# Mutations in a minibinder against ribose 5-phosphate isomerase B

The starting design was a 63-residue minibinder that laid two helices against a largely helical surface of bacterial ribose 5-phosphate isomerase B. All structures and binding effects described here came from computation rather than experiment.

Target sequence: MKIAIASDHAGFKYKELVKKYLSSKQIEFEDFGTSDEQLCDYPDYIAPAARALQERKVDRLIVLGGSGNGEAIVANRFRGVRCCLCLNVEMARLARMHNDSNAISIGQRLIGEDQLLTIVDTWIDTNFEGGRHARRIAKIDSSALQSSTNSIASSLAKTRN

Starting design: HERYDYDYDDDEEGEARRRKRIKELLKEVKKNDGDEESWEELWKFLKEEREEARRRYERRRYQ

On the binder's first helix, Arg19, Ile22 and Lys23 gathered around target Asp114, while Leu26 and Lys30 met target Glu113. On the second, Trp39, Trp43 and Leu46 covered a patch including target Tyr21, Ser24 and Leu117. Further along, binder Arg50 paired with target Asp121 and Asp125, Tyr57 lay against target Met97, and Arg61 paired with target Glu129.

Each design was made from, and compared with, the best so far, called the incumbent. Mutations always refer to the binder.

## 1. Trp43Arg

With Trp43Arg, predicted binding was much stronger. On the second helix, tryptophan had packed against target Ser24 and Lys25 and hydrogen-bonded to Ser24. Arginine kept these contacts and added a hydrogen bond to the Ser24 backbone. Its flexible chain and hydrogen-donating tip probably suited this polar site better than a rigid ring. This design became the incumbent.

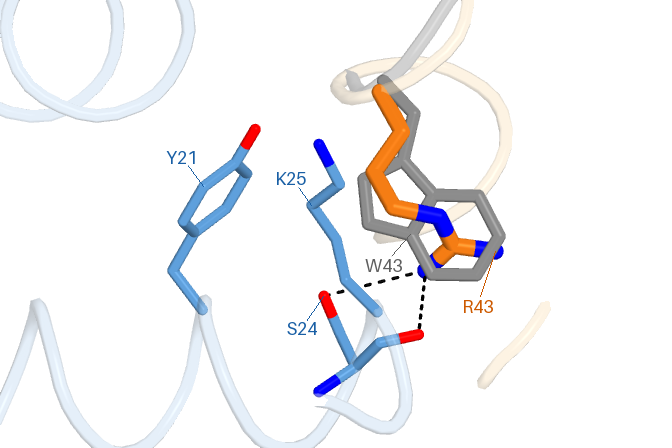
Trp43Arg beside target Tyr21, Ser24 and Lys25, with the old side chain in gray, the new one in orange and target residues in blue. Throughout, dashed lines are the polar contacts of just the one model drawn; the description keeps to bonds found in a majority of the models.

## 2. Lys30Met and Leu42Tyr

The modelled interface deteriorated sharply with Lys30Met and Leu42Tyr. Methionine gave up the salt bridge to target Glu113 and only grazed Leu17 and Lys20. Tyr42 pressed against target Leu117, which leucine had hardly reached, while binder Arg19 lost its packing on target Asp114 and Gln115. Either the missing charge or the added bulk could have been responsible, and neither mutation was kept.

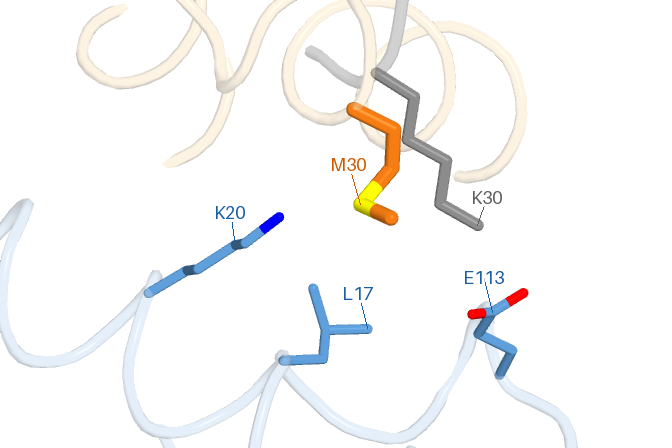
Lys30Met with target Leu17, Lys20 and Glu113.

## 3. Leu26Ala and Arg50Ser

Together, Leu26Ala and Arg50Ser were predicted to be severely damaging. Leu26 had rested on target Leu17 and Glu113, and Arg50 had formed salt bridges with Asp121 and Asp125. The variant could not be placed reliably on the target. Shortening both side chains plausibly removed an anchor from each helix, and the incumbent stood.

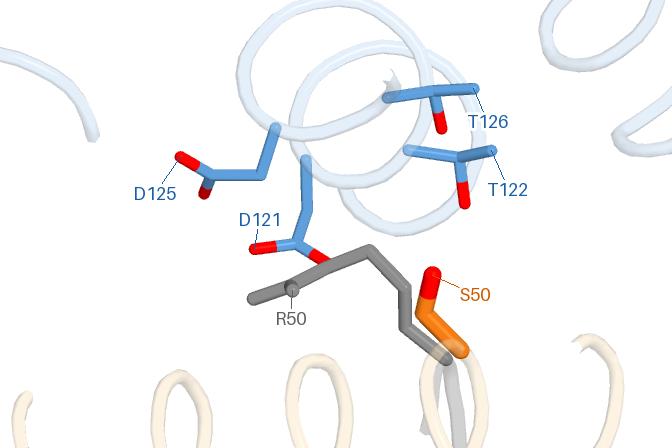
Arg50Ser, laid onto the earlier design's pose, with target Asp121, Thr122, Asp125 and Thr126.

## 4. Tyr57Asn

Tyr57Asn left predicted binding essentially unchanged. In the incumbent, this tyrosine near the end of the second helix packed against target Met97 and hydrogen-bonded to Glu129, whereas asparagine merely brushed Arg93. The ring's contacts therefore appeared to contribute little. With nothing gained, Tyr57 was retained.

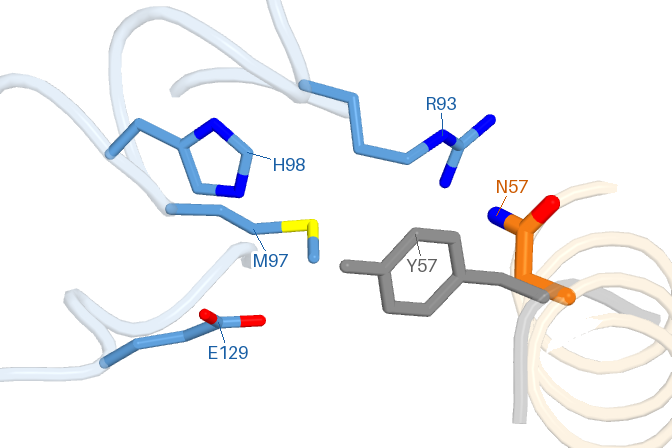
Tyr57Asn with target Arg93, Met97, His98 and Glu129.

## 5. Lys30Arg and Leu46Tyr

Predicted binding was reduced by Lys30Arg with Leu46Tyr. Arg30 preserved the salt bridge to target Glu113, and Tyr46 met the same target residues as leucine: Tyr21, Leu117, Thr118 and Asp121. New contacts appeared elsewhere, including a salt bridge from binder Asp33 to target Lys20, but binder Arg19, Arg43 and Arg50 each lost some packing. The larger ring may have shifted the helices, although its effect was not isolated. The pair was discarded.

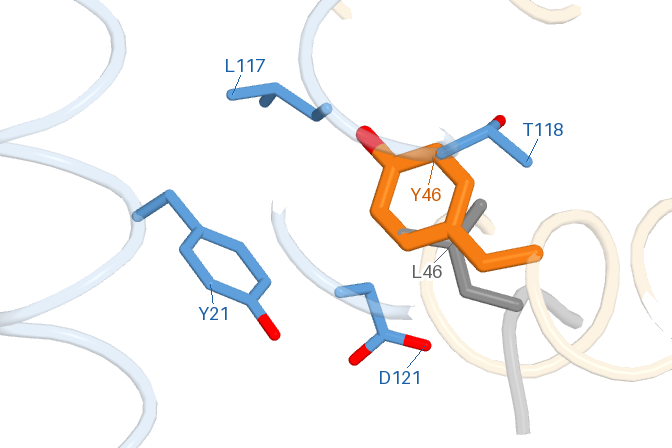
Leu46Tyr with target Tyr21, Leu117, Thr118 and Asp121.

## 6. Arg19Lys and Tyr57Phe

Arg19Lys and Tyr57Phe were predicted to be tolerated, with no clear gain or loss. On the first helix, Lys19 still lay against target Asp114 but lacked arginine's salt bridge and its contact with Gln115. Phe57, having no hydroxyl, lost the hydrogen bond to target Glu129 and packed on Leu94 and Met97. Binder Leu26 also slipped off target Leu17. These conservative exchanges seemed to cost little overall, but the incumbent remained.

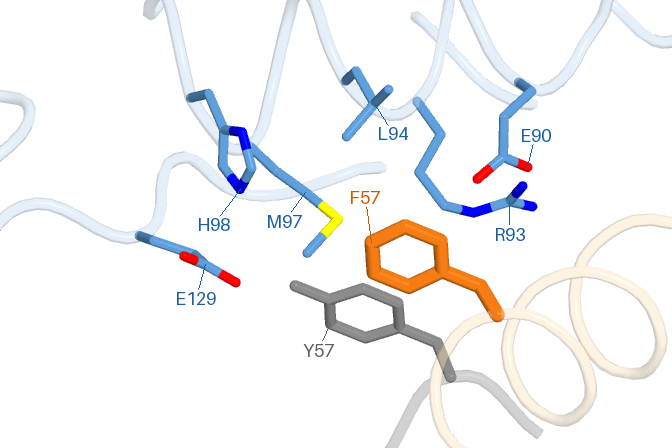
Tyr57Phe with target Glu90, Arg93, Leu94, Met97, His98 and Glu129.

## 7. Arg19Gln

Arg19Gln gave weaker predicted binding. Arginine had packed against target Asp114 and Gln115 and paired with the Asp114 carboxylate, while the shorter, neutral glutamine scarcely reached either residue. Since lysine had been accommodated without a salt bridge, length and positive charge may have mattered more than that particular bond. Arg19 stayed.

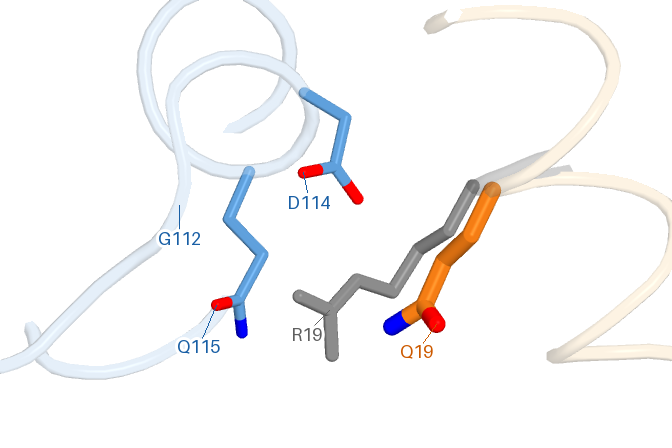
Arg19Gln with target Gly112, Asp114 and Gln115.

## 8. Leu26Gly

The predicted effect of Leu26Gly was highly damaging. The side chain that had lain against target Leu17 and Glu113 was gone, and no dependable binding arrangement emerged. Glycine probably left a gap at the interface and may also have loosened the first helix. The mutation was rejected.

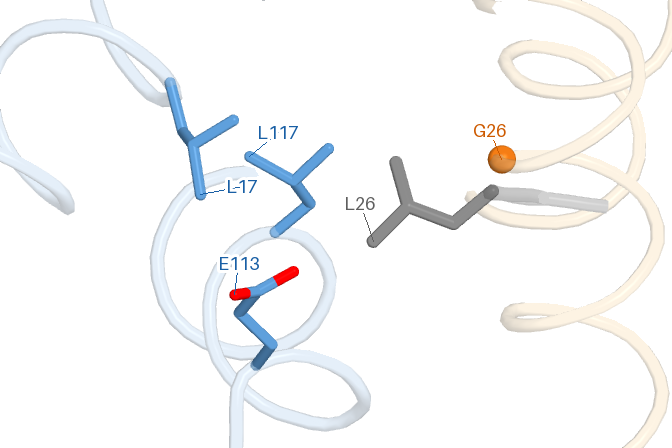
Leu26Gly with target Leu17, Glu113 and Leu117.

## 9. Lys23Glu and Arg50Lys

Under Lys23Glu and Arg50Lys, the modelled interface deteriorated. Lys23 had packed against target Asp114, but glutamate made no lasting contact, consistent with repulsion between acids. Lys50 kept the salt bridges to target Asp121 and Asp125, with its packing moving from Asp125 to Thr122. The far end of the second helix gained contacts, while binder Arg19, Trp39 and Leu46 lost some. The charge reversal was a plausible but unconfirmed cause, and both mutations were dropped.

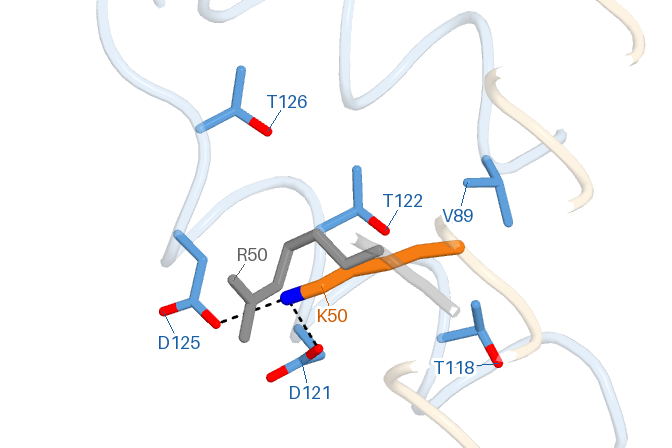
Arg50Lys with target Val89, Thr118, Asp121, Thr122, Asp125 and Thr126.

## 10. Leu26Phe

Predicted binding was far weaker with Leu26Phe. The ring kept leucine's contact with target Leu17 but exchanged Glu113 for Leu117. Taken with the glycine result, this suggested that the site required a particular size and shape, and that extra hydrophobic bulk was no substitute. Leu26 was retained.

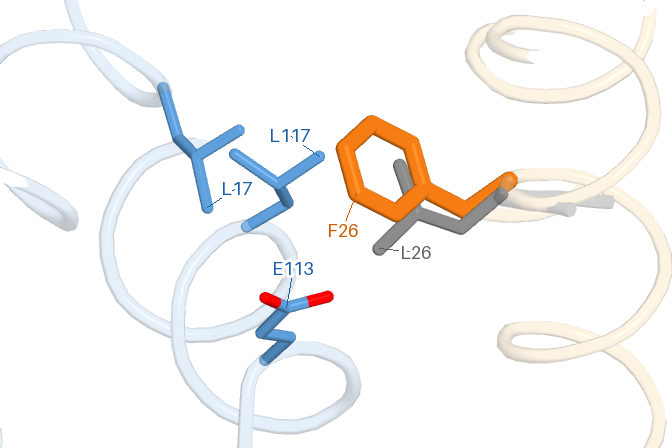
Leu26Phe with target Leu17, Glu113 and Leu117.

## 11. Arg43Met

Arg43Met greatly reduced predicted binding. Methionine still packed against target Ser24 and Lys25 and also reached Tyr21, but it lost the hydrogen bonds to Ser24. Nearby, binder Trp39 and Arg50 gained packing and Leu46 lost its contact with target Asp121. As in the comparison with tryptophan, arginine's advantage appeared to lie in its hydrogen bonding, and it remained in place.

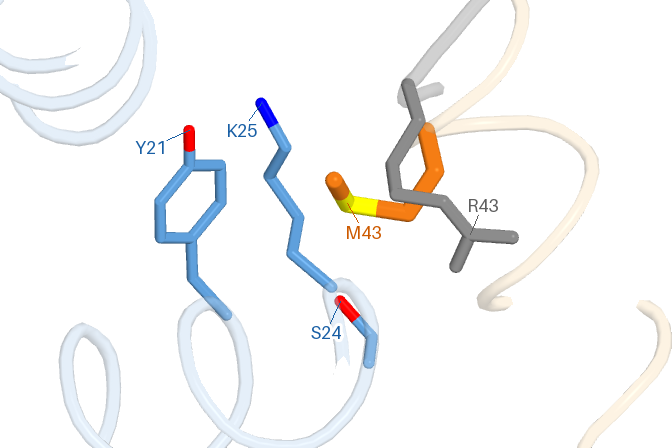
Arg43Met with target Tyr21, Ser24 and Lys25.

## 12. Lys23Arg and Glu48Gln

The combination of Lys23Arg and Glu48Gln was predicted to be advantageous. Arg23 kept lysine's packing against target Asp114 and added a salt bridge, so that both Arg19 and Arg23 now paired with this acid. Position 48 had no persistent target contact before or after. The new bridge offered a likely explanation, but removing a negative charge could also have helped. Both mutations passed into the new incumbent.

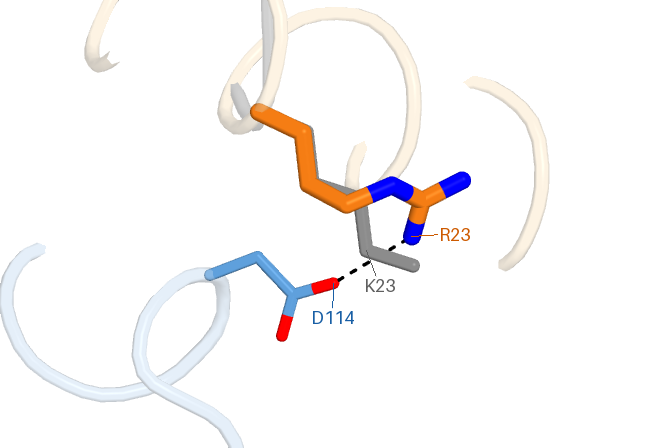
Lys23Arg with target Asp114.

## 13. Arg19Glu and Leu46Thr

Arg19Glu with Leu46Thr made predicted binding much weaker. Arg19 had paired with target Asp114, and Leu46 had covered Tyr21, Leu117, Thr118 and Asp121; the variant found no convincing placement. Glutamate would be expected to repel Asp114, while the small, polar threonine would cover less of the hydrophobic patch. Their effects could not be separated, and neither was carried forward.

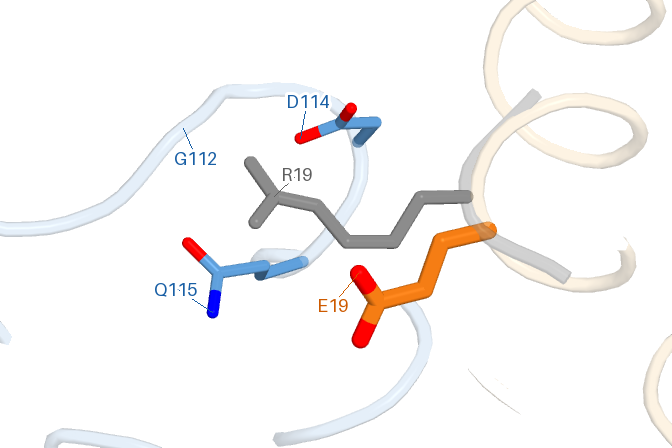
Arg19Glu, laid onto the earlier design's pose, with target Gly112, Asp114 and Gln115.

## 14. Leu46Glu and Tyr57Phe

Leu46Glu and Tyr57Phe were together predicted to be very damaging. The modelled complex was too uncertain to show what replaced the packing of Leu46, or that of Tyr57 on target Met97. Phe57 had appeared in a tolerated design, so suspicion fell on Glu46, which would put a negative charge against target Tyr21 and Leu117 and beside Asp121. The incumbent was unchanged.

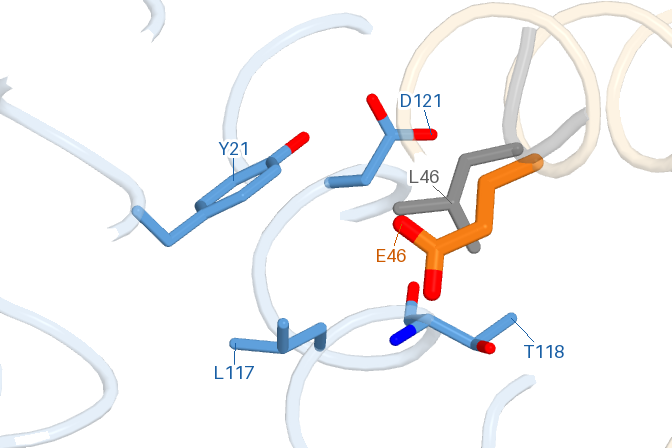
Leu46Glu, laid onto the earlier design's pose, with target Tyr21, Leu117, Thr118 and Asp121.

## 15. Leu26Met and Arg50Gln

The modelled interface deteriorated greatly with Leu26Met and Arg50Gln. Methionine maintained leucine's contacts with target Leu17 and Glu113. Neutral Gln50 lost the salt bridges to target Asp121 and Asp125 and packed on Thr122 instead, while binder Leu46 lost contact with Asp121. The missing charge pairs were the most visible change, though a poorer fit at position 26 could not be excluded. The design was set aside.

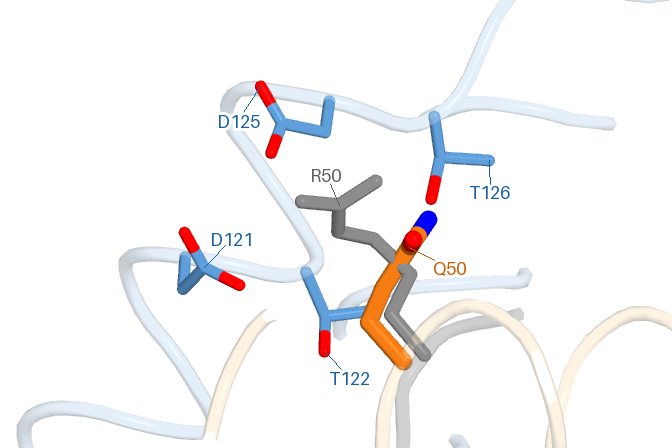
Arg50Gln with target Asp121, Thr122, Asp125 and Thr126.

## 16. Val29Ile and Arg54Gln

Predicted binding improved with Val29Ile and Arg54Gln. Position 29, on the first helix, stayed out of regular contact with the target. Arg54 had likewise lacked a stable partner, but glutamine hydrogen-bonded to target Arg93. A neutral amide may have suited that positive neighbor better than another arginine, although isoleucine could have contributed through the binder's own fold. Both mutations were kept.

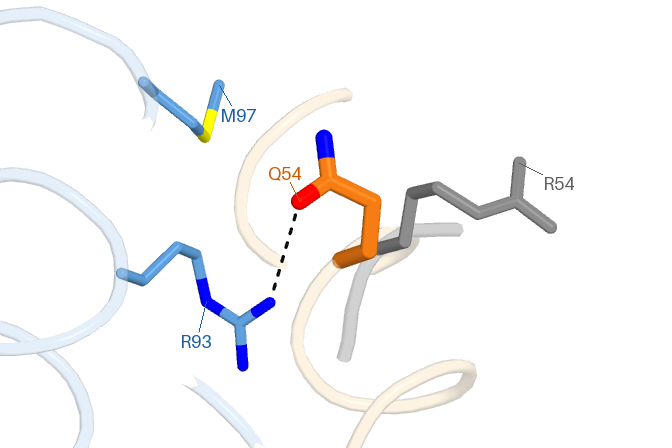
Arg54Gln with target Arg93 and Met97.

## The final design and the target's preferences

Design 16 was the best overall. It carried Lys23Arg, Val29Ile, Trp43Arg, Glu48Gln and Arg54Gln, had a confidently modelled interface, and was predicted to bind much more strongly than the starting design.

Final design: HERYDYDYDDDEEGEARRRKRIRELLKEIKKNDGDEESWEELRKFLKQEREEAQRRYERRRYQ

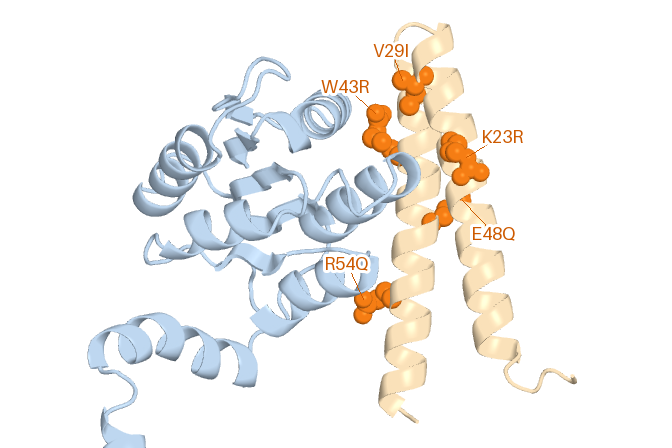
The final complex, with the target in pale blue, the binder in pale orange and side chains that differ from the start as orange spheres.

The predictions favored a hydrophobic center flanked by long, positively charged side chains. In the center, they preferred leucine at binder position 26, beside target Glu113, and at position 46, over target Tyr21 and Leu117. Binder Ile22 and Trp39 also packed against the target but were never varied.

Around this center, the clearest preference was for arginine at position 43, hydrogen-bonding to target Ser24. The predictions also favored positive residues at 19 and 23, facing target Asp114, and at 50, facing Asp121 and Asp125, with arginine at each in the best design. Glutamine at 54 appeared to suit target Arg93, though the evidence for positions 23, 50 and 54 came only from paired mutations. Position 57 was permissive.

The choices to avoid, according to the predictions, were glycine or phenylalanine at 26, methionine at 43 and glutamine at 19. Paired mutations also argued against acids facing target Asp114, a neutral residue at 50, and polar or bulkier replacements for Leu46.